The target is an acylphosphatase from Planctomycetota.

Target sequence: MFAVQVRYYGRVQGVGFRATARDTARGFKLGGWVRNEPDGTVLLHAQGPESEVEAFLADLHERMSRFITREERTSVAASDKFSSRFEILR

Starting antibody Fv, with heavy (H:) and light (L:) chains each numbered sequentially: VH: QVQLQQSGPELVKPGASVKMSCKASGYTFKKYAMGWVKQRTGQGLEWIGEIYPGEGITYYNEKFKDKATLTADKSSNTAYMQLSSLTSEDSAVYFCARRDFGEHNRMGYWGQGTTVTVSS VL: DIELTQSPASLSASVGETVTITCRASGNINKLLAWYQQKQGKSPQLLVYKASKLADGVPSRFSGSGSGTQYSLKINSLQPEDFGSYYCQHWDGGSPPTFGGGTKLEIK

All structures and effects of sequence changes described here come from computational predictions, not measurements.

The first variant is L:N30F + L:L32F. In the starting design, L:Asn30 rests against the target's Arg26, while L:Leu32 only grazes it. Should both substitutions be made, recognition of the target is predicted to improve, so they are carried forward. Both phenylalanines lie against Arg26, L:Phe32 also covers target Gly27, and L:Gly93 gains a backbone hydrogen bond to Arg26. Flat rings plausibly suit an arginine and the exposed backbone of a glycine, though neither substitution can claim the credit alone.

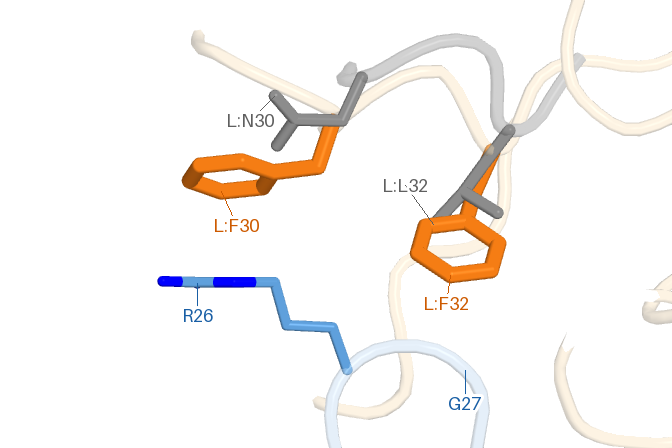
L:N30F + L:L32F beside target Arg26 and Gly27, with old side chains in gray, new ones in orange and target residues in blue. Here and below, any dashes link polar atoms that lie close in one sampled model; the text counts only contacts that most of the models share.

Next, L:F32Y adds a hydroxyl to the ring covering target Arg26 and Gly27. This substitution tends to leave predicted binding alone, and phenylalanine stays. Tyrosine touches the same two residues, suggesting that the ring does the work and the hydroxyl is simply tolerated.

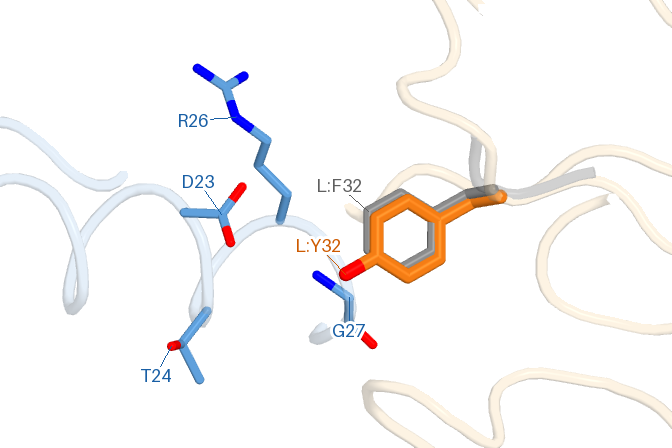
L:F32Y with target Asp23, Thr24, Arg26 and Gly27.

H:F101S + H:G102Q + L:G93L alters two loops. H:Phe101 sits against target Phe28, Ser51 and Glu52, while H:Gly102 and L:Gly93 make backbone hydrogen bonds to Gly27 and Arg26, respectively. Under these substitutions, modelled binding is far worse. The serine reaches only Ser51, and both H:Gln102 and nearby H:Asn105 lack the earlier bonds to Gly27. The leucine keeps its backbone bond and adds packing, so the heavy-chain losses look like the more probable cause.

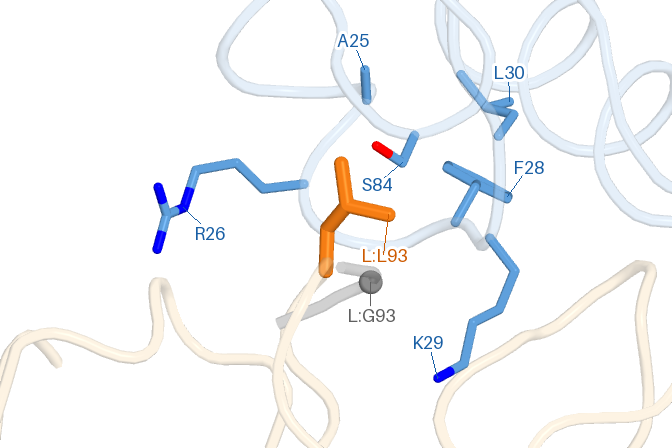
L:G93L among target residues including Arg26, Phe28 and Lys29.

H:N105Y replaces the asparagine that hydrogen-bonds to the backbone of target Gly27. Predicted binding after this substitution is much worse than that of the best design so far. The tyrosine hardly meets Gly27, and H:Gly102 loses its own bond there. A small amide probably fits against this stretch of backbone in a way that a bulky ring cannot.

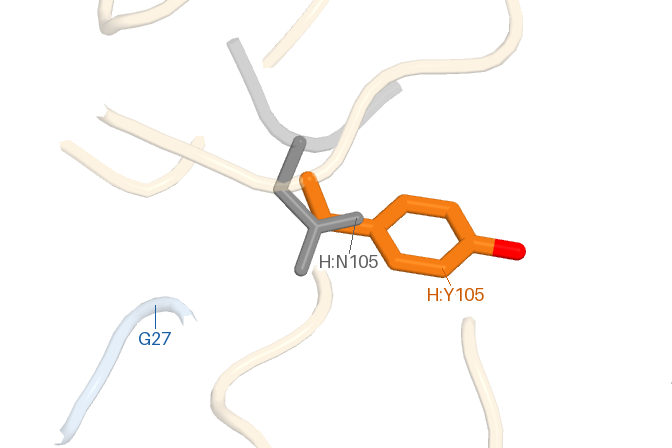
H:N105Y next to target Gly27.

H:F101Y + H:G102Y + L:F32I changes the ring on target Phe28, Ser51 and Glu52, the glycine bonded to Gly27, and the ring over Arg26 and Gly27. Against the best design so far, this variant's computed affinity is lower. The tyrosines form hydrogen bonds to target Ser51 and Glu62, but the backbone bond to Gly27 disappears and the isoleucine touches only Arg26. The new bonds apparently do not make up for a looser hold on Gly27.

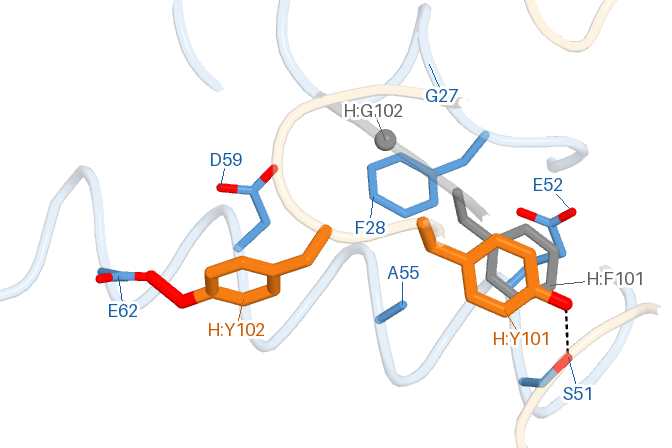
H:F101Y + H:G102Y with target residues including Gly27, Phe28, Ser51 and Glu62.

H:E55D shortens a glutamate that leans on target Pro49 and Glu50 and hydrogen-bonds to the Glu50 backbone, with the two negative charges close together. Predicted affinity goes up, and this becomes the best design so far. Aspartate keeps the hydrogen bond without the close approach of like charges. Reduced repulsion is the likely benefit, evidently enough to outweigh the lost packing and the loss of the bond between L:Gly93 and target Arg26.

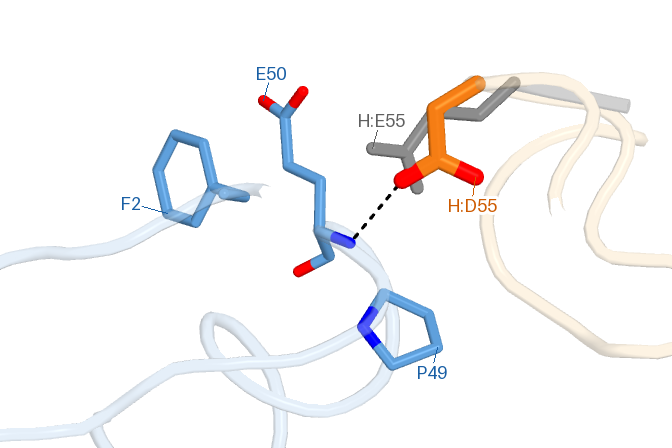
H:E55D near target Phe2, Pro49 and Glu50.

H:D55Y puts a ring in place of that new aspartate, whose contact is the bond to the target's Glu50 backbone. Should this substitution be made, recognition is expected to deteriorate sharply. Tyrosine finds no lasting contact, the antibody shifts, and both H:Asn105 and L:Trp91 lose their interactions with target Gly27. The aspartate's hydrogen bond may help position the whole interface.

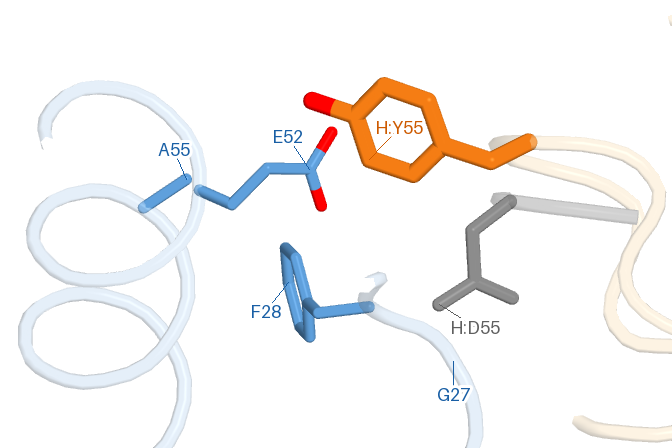
H:D55Y with target Gly27, Phe28, Glu52 and Ala55, the earlier binder overlaid on the variant's pose.

Now consider L:F32I on its own, replacing the ring over target Arg26 and Gly27 with a branched side chain. It worsens predicted binding greatly. The antibody can no longer be placed reliably on the target, so there are no new contacts to interpret. Since tyrosine is tolerated here, the position seems to need an aromatic face rather than just a hydrophobic group.

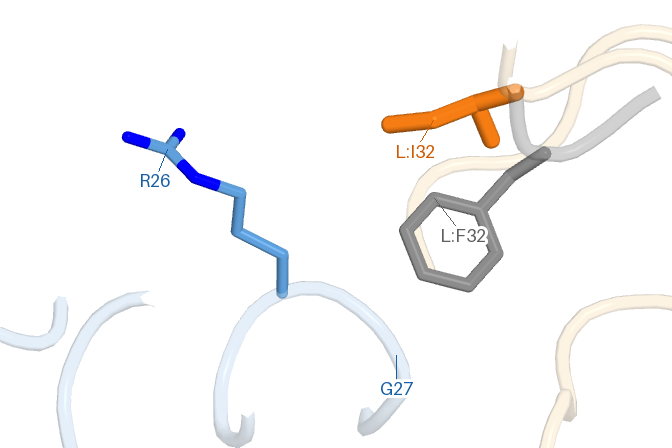
L:F32I overlaid on the earlier design's pose, beside target Arg26 and Gly27.

H:Y52L swaps out a tyrosine that lies against target Pro49 and Glu52 and hydrogen-bonds to the latter. Under this substitution, computed binding is much worse. Leucine keeps only the Pro49 contact, and H:Gly102 loses its bond to target Gly27. Like charges also draw together, with H:Glu50 near target Glu52 and H:Asp55 near target Glu50. Tyrosine's reach and hydroxyl probably help the antibody sit properly on this acidic patch.

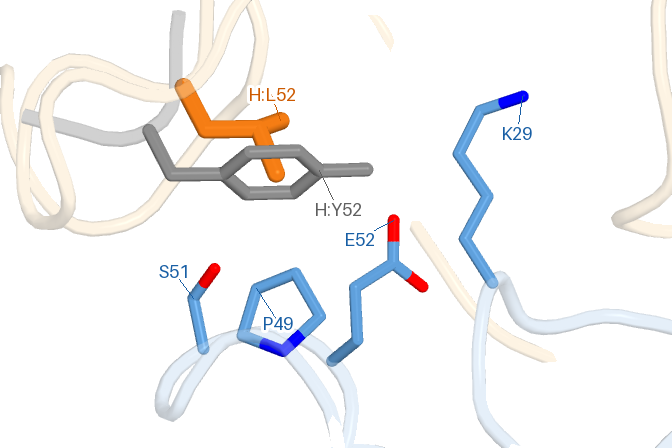
H:Y52L with target Lys29, Pro49, Ser51 and Glu52.

H:D55T trades the aspartate bonded to the target's Glu50 backbone for a small, neutral, polar residue. Predicted binding afterward is far worse than that of the best design so far. The antibody adopts a different pose, with threonine bonding to the backbone of target Arg26 and touching Gly27 and Phe28. Tyrosine and threonine both disturb the pose, while glutamate and aspartate both make the Glu50 bond, which points to the carboxylate as the useful feature.

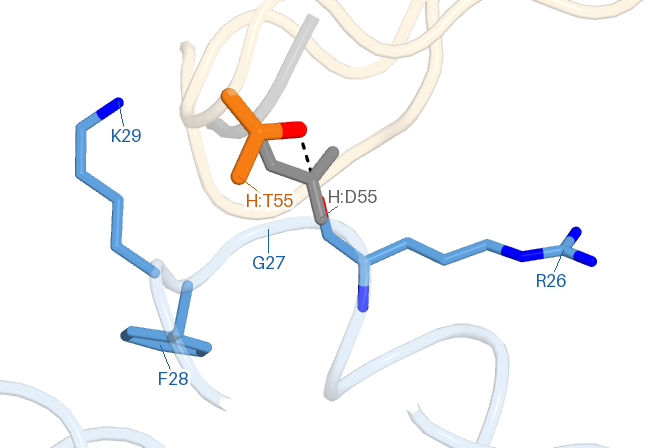
H:D55T with target Arg26, Gly27, Phe28 and Lys29, the earlier binder overlaid on the variant's pose.

H:I57S + L:F32W shrinks an isoleucine resting on target Pro49 and enlarges the ring over Arg26 and Gly27. This variant's expected affinity is far lower than that of the best design so far. No dependable arrangement of the complex emerges. Serine may give up useful packing, or tryptophan may be too large, but the two effects cannot be separated.

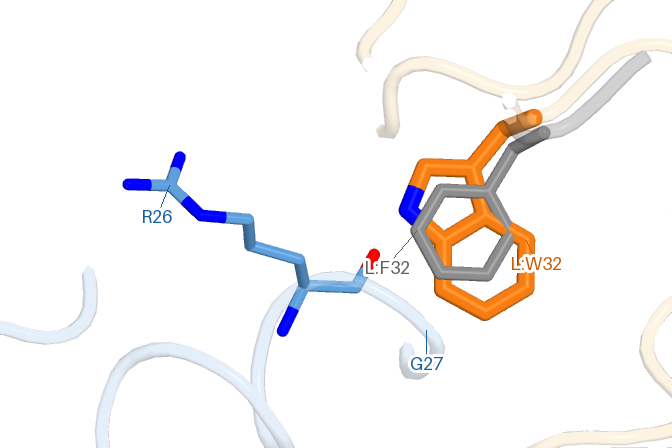
L:F32W superimposed on the earlier design's pose, with target Arg26 and Gly27.

L:F30M exchanges the other phenylalanine on target Arg26 for a flexible side chain. Predicted affinity goes down. Methionine only brushes the arginine, and L:Trp91 loses contact with target Gly27 and Phe28. A rigid ring likely offers Arg26 a better surface to lie against, which suggests that L:Phe30 contributes in its own right.

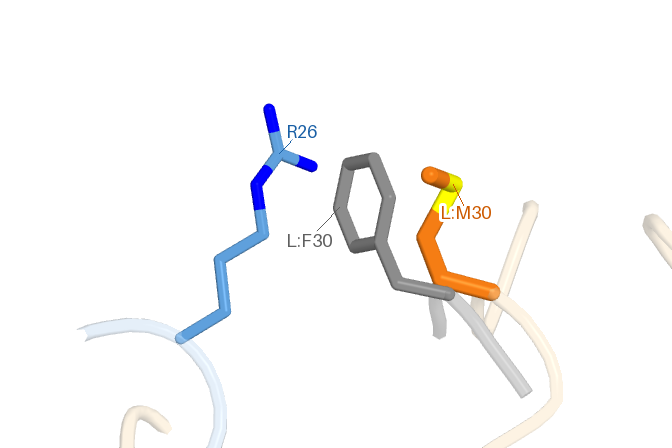
L:F30M beside target Arg26.

H:Y52D + L:F32I replaces both the tyrosine on target Pro49 and Glu52 and the phenylalanine on Arg26 and Gly27. Should the pair be introduced, recognition is predicted to deteriorate severely. The antibody's placement becomes uncertain, as it does with L:F32I alone. An aspartate near target Glu52 could add repulsion, but this variant cannot show that.

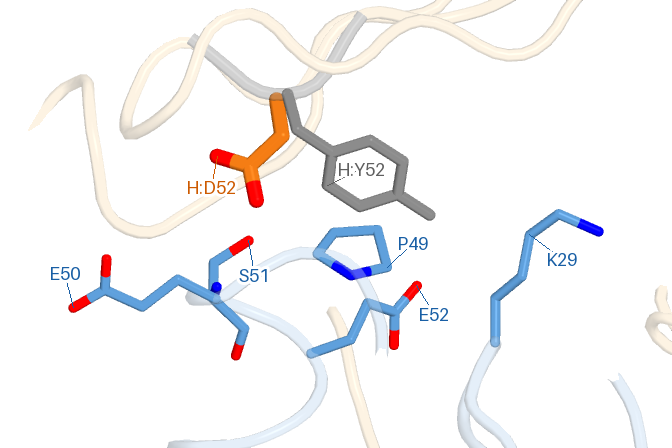
H:Y52D overlaid on the earlier design's pose, near target Lys29, Pro49, Glu50 and Glu52.

Consider H:Y52V + H:Y59E, which changes the same tyrosine on target Pro49 and Glu52 along with another that rests on Lys29. The pair makes predicted binding much worse. Glutamate might seem a natural partner for the lysine, but there is no trustworthy pose in which to look for a salt bridge. Given the result with H:Y52L, losing H:Tyr52 may be explanation enough.

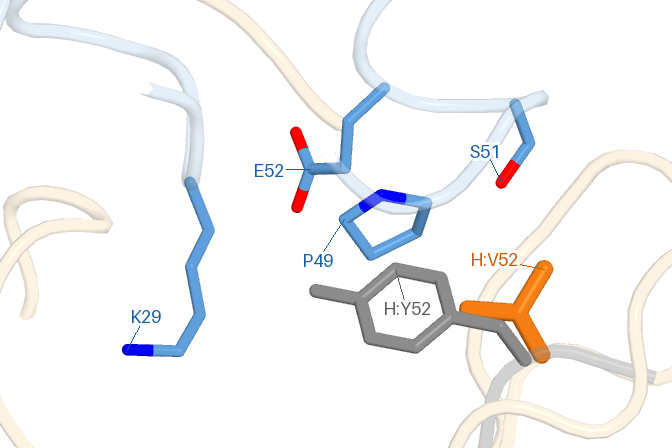
H:Y52V placed on the earlier design's pose, with target Lys29, Pro49, Ser51 and Glu52.

H:I57V trims one carbon from the isoleucine touching target Pro49. Under this substitution, modelled binding is essentially unaffected, and isoleucine is retained. Valine still reaches the proline, so either branched hydrophobic side chain appears adequate.

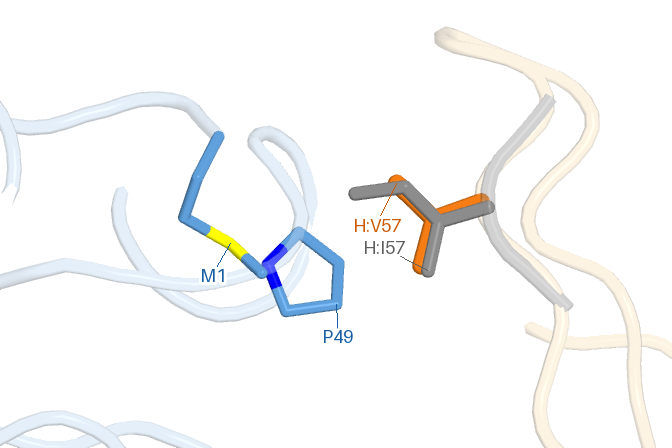
H:I57V next to target Met1 and Pro49.

H:Y59H + H:G102R + L:F30L changes the tyrosine on target Lys29, the glycine bonded to Gly27 and a phenylalanine on Arg26. Computed binding after these substitutions is worse than that of the best design so far. Histidine and leucine keep the old partners, and arginine forms salt bridges with target Asp59 and Glu62. However, the glycine's backbone bond is gone, as is a salt bridge from H:Glu103 to target Arg63. Those losses may outweigh the new charge pairs, though no single substitution can be blamed.

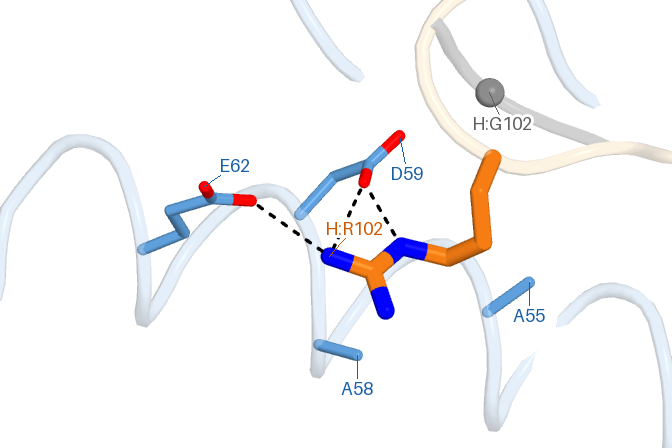
H:G102R with target Ala55, Ala58, Asp59 and Glu62, the earlier binder overlaid on the variant's pose.

H:F101R + L:W91I + L:D92M alters the third binding loop of each chain. H:Phe101 contacts target Phe28, Ser51 and Glu52, L:Trp91 lies across Gly27, Phe28 and Lys29, and L:Asp92 scarcely reaches Arg26. Predicted affinity goes up, and all three substitutions are kept. The arginine settles against target Phe28, Glu52 and Ala55, the methionine packs against Arg26, and the isoleucine makes no consistent contact. Target Glu52 loses its hydrogen bond from H:Tyr52 and its salt bridge with H:Arg99, so the contacts do not fully explain the gain. Extra packing on Arg26 and a positive charge near the acidic patch may both help.

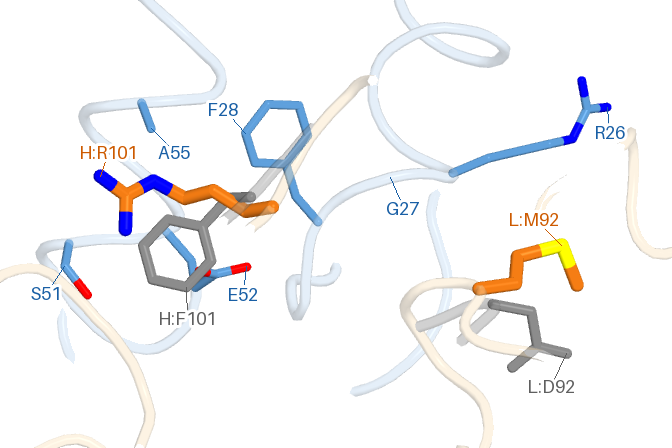
H:F101R + L:D92M among target residues including Arg26, Phe28, Glu52 and Ala55.

That variant is the best design overall, with a confidently modelled interface and far better predicted binding than the start. It carries H:E55D + H:F101R + L:N30F + L:L32F + L:W91I + L:D92M.

Final sequence: VH: QVQLQQSGPELVKPGASVKMSCKASGYTFKKYAMGWVKQRTGQGLEWIGEIYPGDGITYYNEKFKDKATLTADKSSNTAYMQLSSLTSEDSAVYFCARRDRGEHNRMGYWGQGTTVTVSS VL: DIELTQSPASLSASVGETVTITCRASGNIFKFLAWYQQKQGKSPQLLVYKASKLADGVPSRFSGSGSGTQYSLKINSLQPEDFGSYYCQHIMGGSPPTFGGGTKLEIK

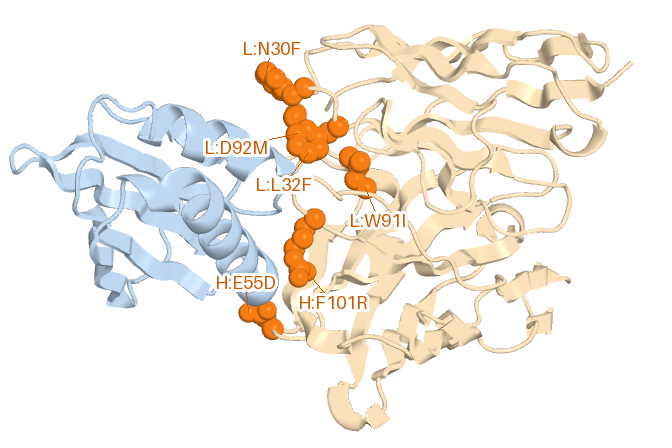
The whole final complex, with the target in pale blue, the binder in pale orange and side chains that differ from the start as orange spheres.

The predictions favor a binder that holds two neighboring patches of this target. At the first, Arg26 and Gly27, they favor flat rings: phenylalanine at L:30 and phenylalanine or tyrosine at L:32, with L:Met92 adding contact in the best design. The target's backbone matters here too, forming hydrogen bonds with H:Gly102, H:Asn105 and L:Gly93. Every variant that replaces H:Gly102 fares worse, although each also carries other substitutions.

At the second patch, around target Lys29, Pro49, Glu50 and Glu52, the predictions favor tyrosine at H:52, a short carboxylate at H:55 to bond with the Glu50 backbone, and isoleucine or valine at H:57. The best design also places H:Tyr59 on Lys29, H:Arg101 against Phe28 and Glu52, and H:Glu103 opposite Arg63, though none of these is tested alone.

They argue against aliphatic replacements for the rings at L:30, L:32 and H:52, a bulky ring at H:105, and removing the carboxylate at H:55. New side-chain hydrogen bonds and salt bridges also look like a poor trade when they cost the binder its hold on the backbone of target Gly27.